An extended stretch of protein chain poses a double chemical problem for a binder: its backbone needs hydrogen-bond partners, and its side chains, a mixture of nonpolar and polar, need suitable neighbours once water is displaced. The site considered here is such a stretch, with some adjoining residues, in a spore coat U domain-containing protein from Gammaproteobacteria.

Target sequence: MNGKRFVVLLSMFTGFLYGEQAQDVSEISIQIAQGCVLDNGSGGHAFGTINFGEHSNLLNGVNAISSIGNGSIGFRCSPNLSFRVELGNGQNATGSNRQLLNSTTNQLIPYQLFQDAARSLVWDSNNAVTGTANGKQKWLTIYGAISPQASTPSAGQYRDSVEVLLVF

Starting minibinder, 64 residues: DDDDEPYLLRLEVPYIDENDGGAFAIAYVNMKLKRKPKNEEEWKKVIEKAKEALKKELGIDVDI

This is the structural model for those sequences.
């Protein structure tokens, strides 16, 4: 008998009285299932920052590329599981248009995130990266762009935070 | 009457199944408690029970 696995199906329900003040566990079961987790390589869920760098102006735009520890998305799924990775529009968006915020001046710089190096496929909740897992750690690169800006924004730091959603 | 109701807890524990070629899987530890734990010490006891079950059934040590 292999004691490594057992499955007991237990319906979620609101309860009934068992006894006063007892902290004891009255039932325990373990169910093994296929699934996915986000994993930054150290068991965490923080993937770092994509840095567009320091610039005196944005007349020619700016491109950025994620790397492991600096914005690349890491995850692992059970073999043969279909997955979908969505990116949020950030904390400063107008609709689907992403913006970097200077929190001192409230000035905004539009930017976008892409699935590909040519920056032809926007990456958002409607345009997600999909695939079939092989059971191993997978890393996805994010390609960022700030389009050319005719006006020079006020000096300072411009930031945004984007949620990652792994669907399976 | 709510403090007399059982509390259902489900822990999601990712792990590598060494007996299945190193395949990634998720262990769901389903626990029925007599009531909701009311402080950190009671929660620690519940978590220790979950760790014991995972060790016994899957042979894994986890930090949950």
């Amino acid at each position: 008998m292999n004691g490594k696995r057992f499955v007991v199906l237990l319906s979620m329900f609101t309860g009934f009285l068992y006894g006063e003040q007892a902290q004891d566990v009255s039932e325990i079961s373990i169910q093994i299932a296929q699934g996915c987790v986000l994993d930054n390589g150290s068991g965490g869920h923080a993937f770092g920052t994509i840095n567009f760098g320091e610039h005196s102006n944005l007349l020619n735009g700016v491109n950025a590329i994620s790397s492991i520890g600096n914005g690349s998305i890491g995850f692992r799924c059970s073999p043969n599981l279909s997955f979908r990775v969505e990116l949020g529009n950030g904390q400063n968006a107008t609709g689907s248009n992403r913006q970097l915020l200077n929190s001192t001046t409230n000035q905004l710089i539009p930017y976008q995130l892409f699935q590909d190096a040519a920056r032809s496929l926007v990456w958002d909740s409607n345009n997600a990266v999909t695939g079939t897992a092989n059971g191993k750690q997978k890393w996805l690169t994010i390609y960022g762009a700030i389009s050319p800006q005719a006006s020079t924004p006020s000096a300072g730091q411009y930031r945004d935070s984007v949620e990652v959603l792994l669907v399976f | 009457d709510d403090d007399d109701e059982p509390y259902l807890l489900r822990l999601e524990v990712p792990y590598i199944d060494e007996n299945d070629g190193g395949a990634f899987a998720i262990a769901y530890v389903n626990m029925k408690l007599k009531r909701k734990p009311k402080n950190e010490e009671e929660w620690k006891k519940v978590i220790e029970k979950a760790k014991e079950a995972l060790k016994k059934e899957l042979g894994i040590d986890v930090d949950i």

None of these binders was made or assayed; all structures and binding effects are predictions.

In the starting model, the binder's second strand runs alongside the target strand, pairing backbones through binder I26, Y28, N30 and K32. The binder's helix covers target V25, I28, I30 and I32, while binder F24 lies among target G35 to V37 and R76 to S78. Each mutant is compared with the parent, meaning the best design so far, and its edits are carried forward only if it comes out ahead.

The first mutant, L33K, is expected to be a weaker binder. In the parent, L33 on the second strand rests against target V25; with lysine there, the complex cannot be modelled with confidence. A charge beside that nonpolar side chain is a plausible cause.

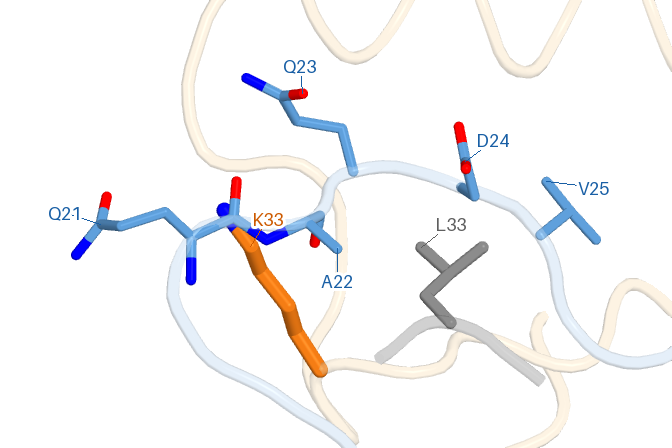
L33K overlaid on the parent's pose near target D24 and V25, with the old side chain gray, the new one orange and target residues blue. Throughout, dashed lines are the polar contacts of just the one model drawn; the text goes by what most predictions agree on, which may be fewer bonds.

L33P, at the same position, is predicted to leave binding about unchanged. Proline only grazes target D24 and V25, so leucine's fuller contact seems dispensable. This suggests that the trouble with lysine lies more in what it introduces than in what it removes.

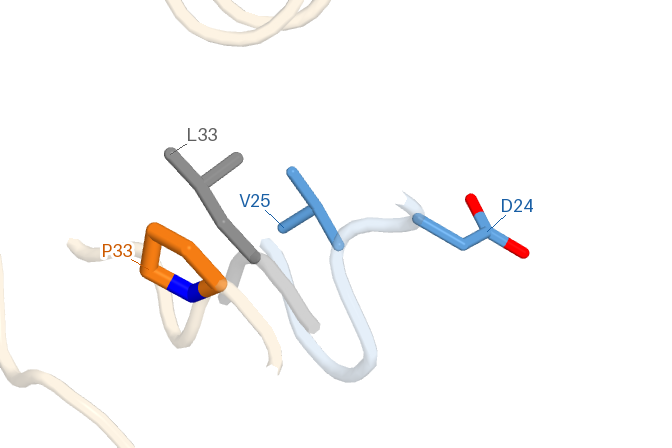
L33P beside target D24 and V25.

The pair A25R and E57D comes out level in the prediction. On the second strand, arginine reaches target I32, which alanine hardly met, and on the helix, aspartate keeps glutamate's contact with target I30. An added contact need not bring a net gain, and the starting design remains the parent.

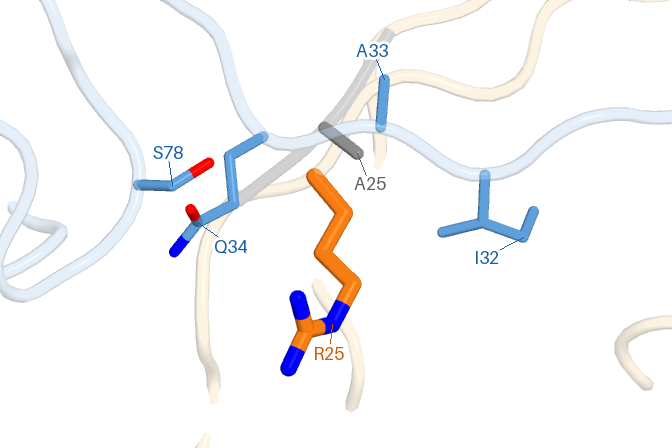
A25R with target I32, A33, Q34 and S78.

Together, E18P and K49I are predicted to improve binding. Binder position 18 is in a loop and has no lasting contact with the target in either form. Helix position 49 meets target V25 before and after, but isoleucine offers the valine a branched, uncharged surface. That is an attractive explanation, although proline might also help by stiffening its loop. Both edits pass into the new parent.

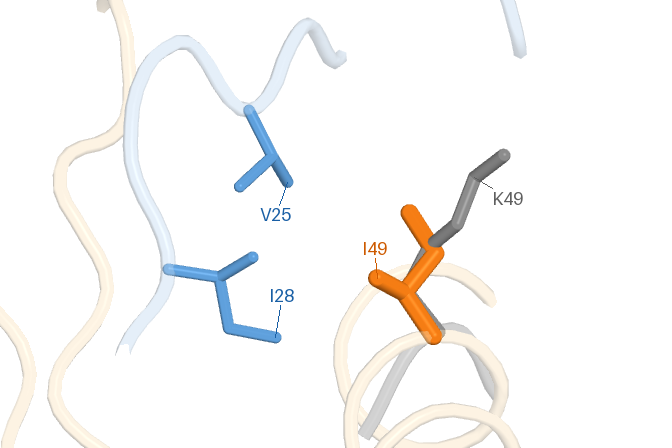
K49I near target V25 and I28.

A53F is expected to enhance affinity. Alanine at this helix position touches only target I28, whereas phenylalanine spans target I28, S29 and I30. Binder L58 also gains contact with target I30, while binder I16 eases away from target R76, and binder F24 from target G35 and C36. The edit stands alone, so the gain belongs to it, probably because the ring covers nonpolar surface beyond a methyl group's reach. F53 is carried forward.

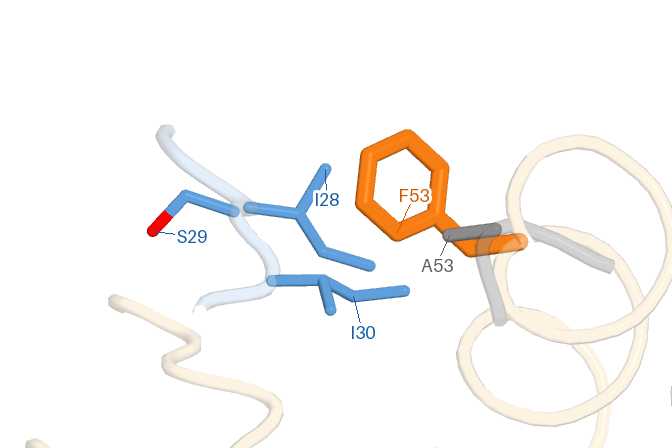
A53F with target I28, S29 and I30.

The mutant combining M31L and F53L comes out far behind in the prediction. Leucine at strand position 31 keeps methionine's partners, target V25 and I28. Leucine at 53 keeps target I28 but gives up S29 and I30, and the earlier contacts of binder I16 and F24 return. Reduced coverage by the helix is the likelier cause, though the two edits are not separated.

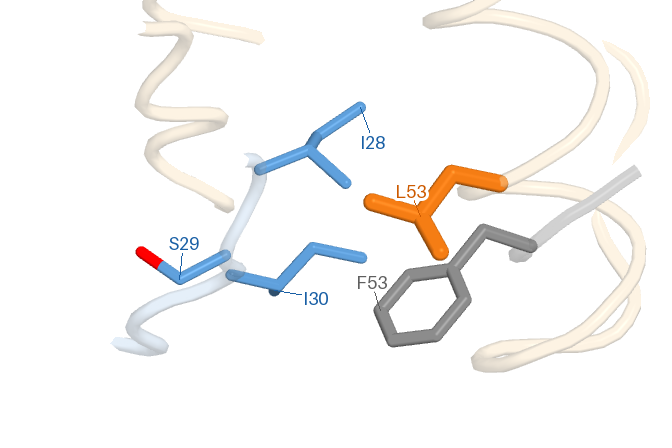
F53L facing target I28, S29 and I30.

I16L with F53R is expected to reduce affinity sharply. Leucine on the first strand makes fuller contact with target R76 than isoleucine does. Arginine at 53 still lies against target I28 and I30 and even hydrogen-bonds to the I28 backbone, but binder L58 loses target I30. The hydrogen bond may fail to repay the cost of placing a charge between isoleucines.

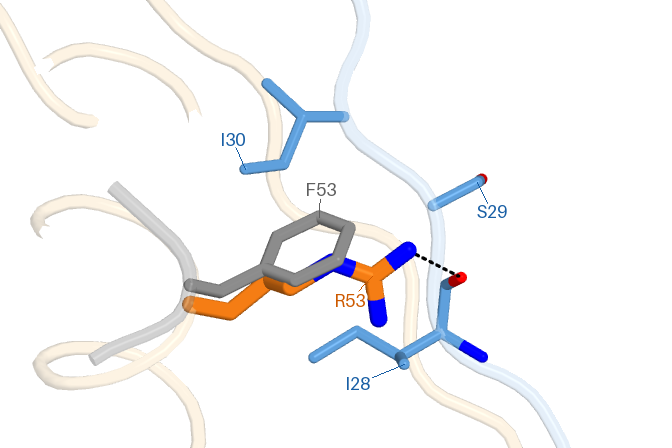
F53R alongside target I28, S29 and I30.

A mutant carrying A27D and F53L is expected to be a much weaker binder. No reliable bound arrangement emerges, so only the parent's contacts can guide us. There, A27 on the second strand lightly brushes target I30, Q31 and I32. Aspartate would bring a charge near those isoleucines just as the ring at 53 is removed, and either change could hurt.

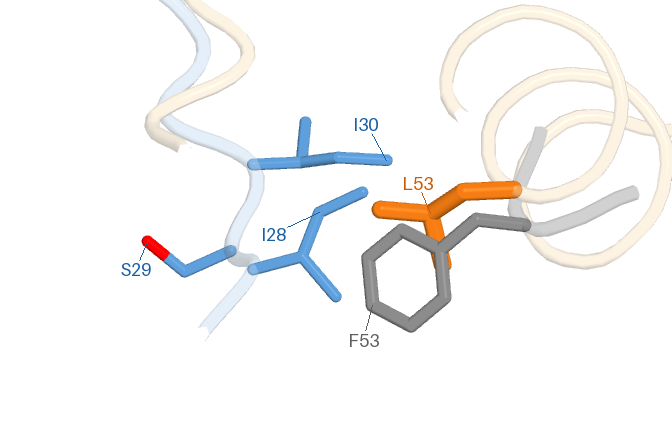
F53L shown with target I28, S29 and I30.

I26P and M31F together are predicted to impair binding severely. In the parent, I26 pairs its backbone with target A33 and touches target G35, while M31 sits against target V25 and I28. The mutant's placement is uncertain. Proline lacks an amide hydrogen and fits poorly within a strand, so it may break the pairing; a rigid ring at 31 may also crowd its neighbours.

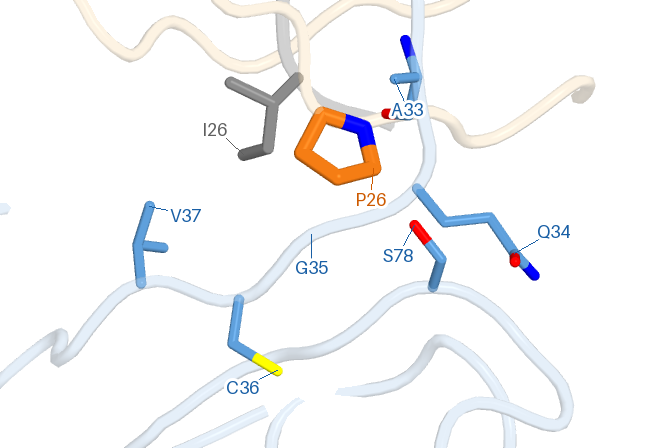
I26P superimposed on the parent's pose, near target A33, Q34 and G35.

Pairing I26F with F53L is expected to reduce affinity greatly. Binder F26 preserves the backbone bond to target A33 and extends its contact from target G35 to C36, but L53 reaches only target I28. The binder shifts, losing among other contacts a salt bridge from its K34 to target D24. Every mutant containing F53L has fallen far behind, each with a different companion edit. That points to leucine as a poor substitute for the ring, without isolating it.

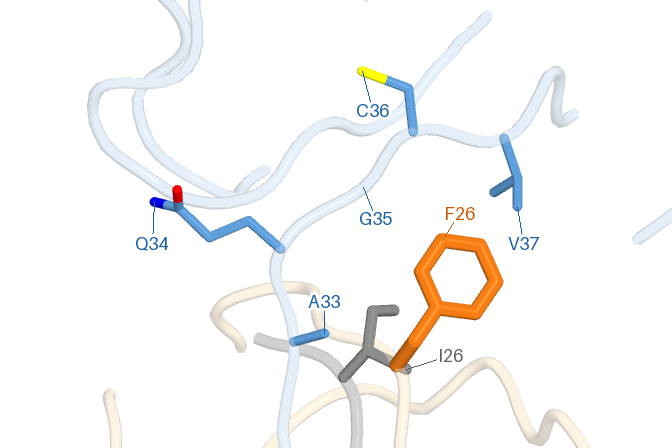
I26F beside target A33, G35 and C36.

The double edit I16R and F24R comes out far behind in the prediction. The parent's F24 lies against target R76 and C77 and makes a backbone hydrogen bond to target S78, while its I16 just reaches R76. The mutant yields no trustworthy model of the complex. Repulsion between the new arginines and target R76 is a reasonable guess, as is the loss of aromatic packing.

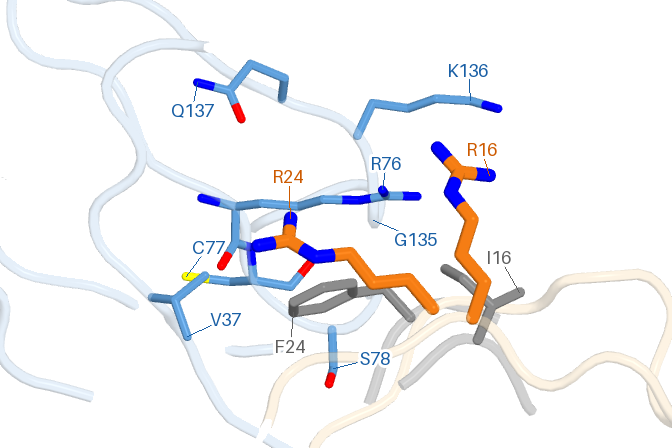
F24R and I16R placed on the parent's pose, with target V37, R76, C77 and S78.

E5K is expected to leave affinity much as it is. This binder loop residue has no persistent target partner with either charge. Elsewhere, the salt bridge from binder K34 to target D24 disappears, as does a backbone hydrogen bond from binder R35 to target Q23, which suggests that neither contributes much.

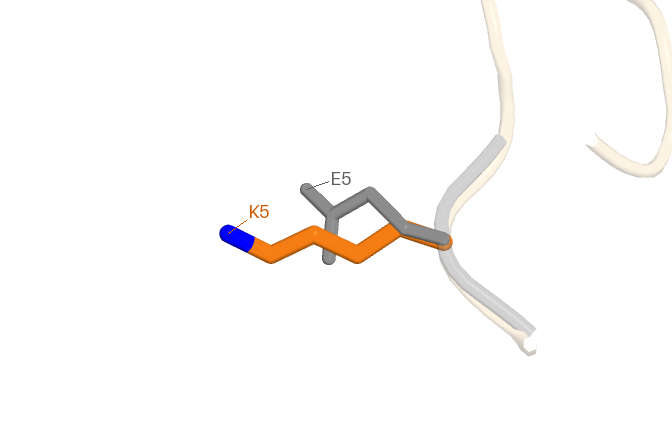
E5K, with the parent laid onto the mutant's pose and no target residue near enough to draw.

F24Y is predicted to impair binding. Tyrosine keeps the contacts with target R76 and C77, spreads over target G35, C36, V37 and S78, and adds a backbone pairing with target G135. Meanwhile binder P14 loses target V37, and binder V29 loses target I30. These contacts do not clearly explain the result; partly burying the new hydroxyl may carry a cost.

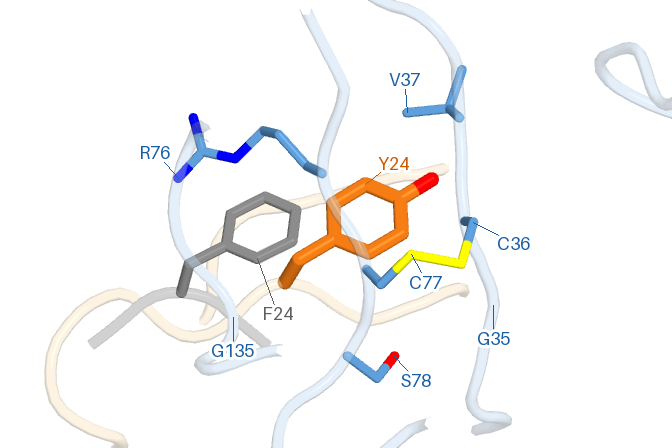
F24Y among target C36, V37, R76, C77 and G135.

The mutant with L11F and A25Y is expected to be a stronger binder. Position 11, on the first strand, has no stable target contact before or after. At 25, tyrosine lies against target I32, S78 and P79, where alanine made only glancing contacts. Binder G21 gains a backbone hydrogen bond to target K136, and binder F24 regains target G35 and C36, although P14 and V29 lose the same contacts as in the previous mutant. The tyrosine probably helps by bridging the target strand and the adjacent loop, but F11 could contribute through the binder's own fold. Both edits join the parent.

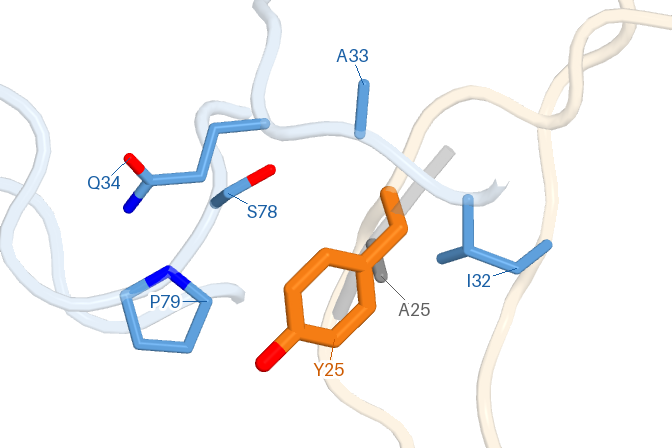
A25Y with target I32, S78 and P79.

R35I comes out even with this parent in the prediction. Either side chain in this binder loop only skims target Q23, so the chemistry there appears to matter little. A contact gained between binder L54 and target I30 brings no evident benefit.

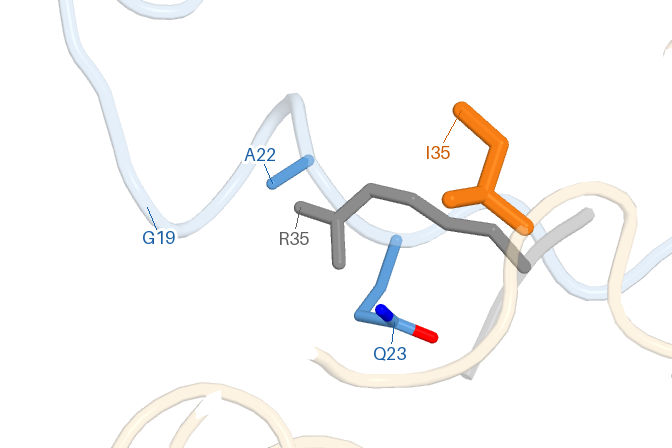
R35I near target G19, A22 and Q23.

A27S with P37Y is predicted to impair binding greatly. Serine, like alanine, makes only faint contact with target I30, Q31 and I32. Tyrosine in the loop loses proline's marginal contact with target Q23, and binder Y28 gains one with target Q31. Such small changes do not account for the outcome. A hydroxyl in a tight space, or the loss of a proline that shapes the loop, might be responsible.

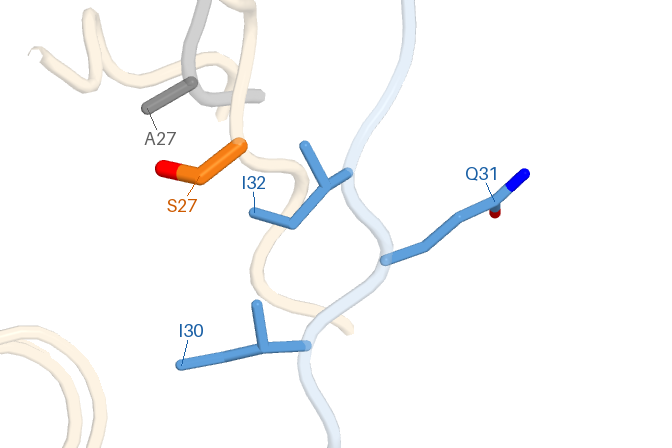
A27S opposite target I30, Q31 and I32.

With G21Q and Y28E, the mutant is expected to bind about as well as the parent. Loop position 21 retains its backbone hydrogen bond to target K136. Strand position 28 still pairs with target Q31 and touches target A33. Because these hydrogen bonds involve the main chain, they can plausibly survive quite different side chains. Neither edit is kept.

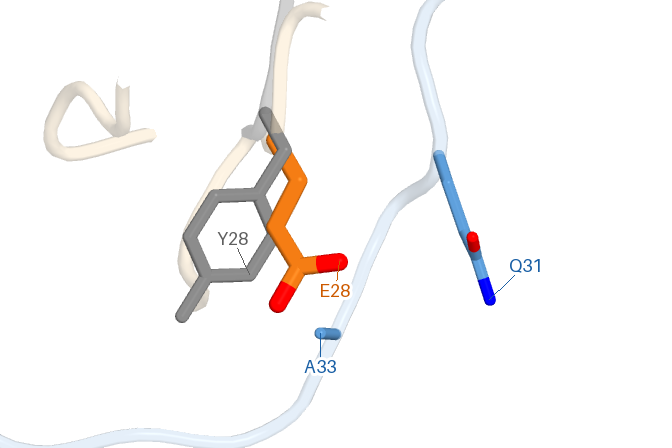
Y28E beside target Q31 and A33.

I16P is expected to reduce affinity. Both residues barely reach target R76, but the binder settles differently. It loses the bond from G21 to target K136 and the contacts of A23 with target P79 and F24 with target G35, while gaining others nearby. Proline may distort the first strand and so displace the neighbouring residues.

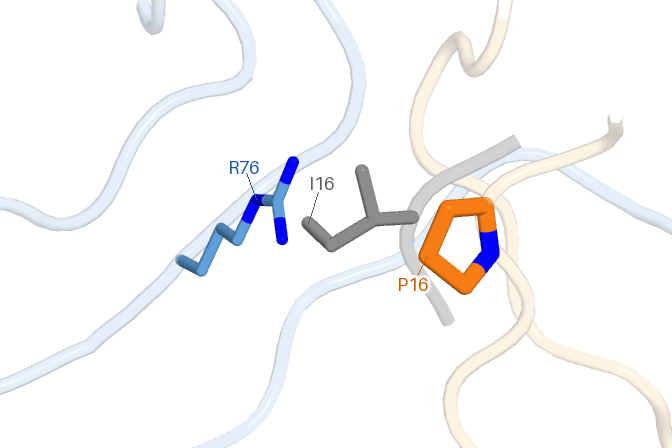
I16P near target R76.

The best design overall is therefore the parent carrying L11F, E18P, A25Y, K49I and A53F. It is expected to be a much stronger binder than the starting design, and its interface is modelled with confidence.

Final sequence: DDDDEPYLLRFEVPYIDPNDGGAFYIAYVNMKLKRKPKNEEEWKKVIEIAKEFLKKELGIDVDI

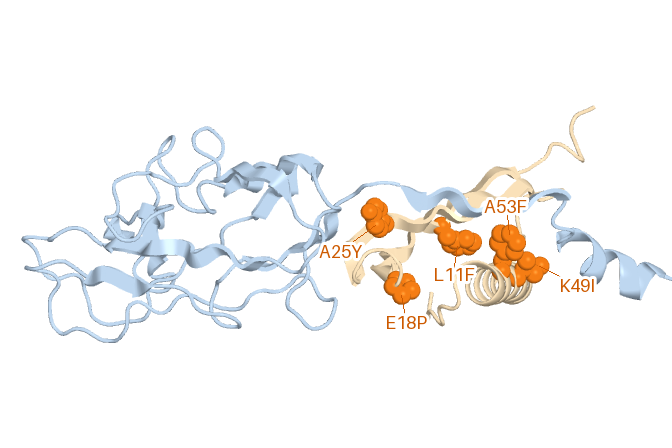
The whole final complex, with the target pale blue, the binder pale orange and side chains that differ from the start as orange spheres.

For this target, the predictions favor a binder that pairs with the target strand and covers its nonpolar side chains. Binder positions 26, 28, 30, 32 and 34 supply the backbone pairing, from target A33 back to D24. The clearest side-chain preference is for phenylalanine at binder 53, across target I28 to I30. Binder M31, L33 and I49 give target V25 nonpolar surroundings, and binder Y15 and L58 cover target I32. Near target R76 to P79, the favored binder residues are phenylalanine at 24, in preference to tyrosine, and tyrosine at 25. The support for I49 and Y25 comes from paired edits and is less direct.

The predictions argue against lysine at binder 33 and proline at 16. With the caution due to paired edits, they also argue against charges at 24, 27 and 53, leucine at 53, proline at 26, and changing A27 and P37 together. Binder positions 5, 21, 28 and 35 tolerate the substitutions tried, and appear to leave room for variation as long as the backbone pairing and the aromatic cover are preserved.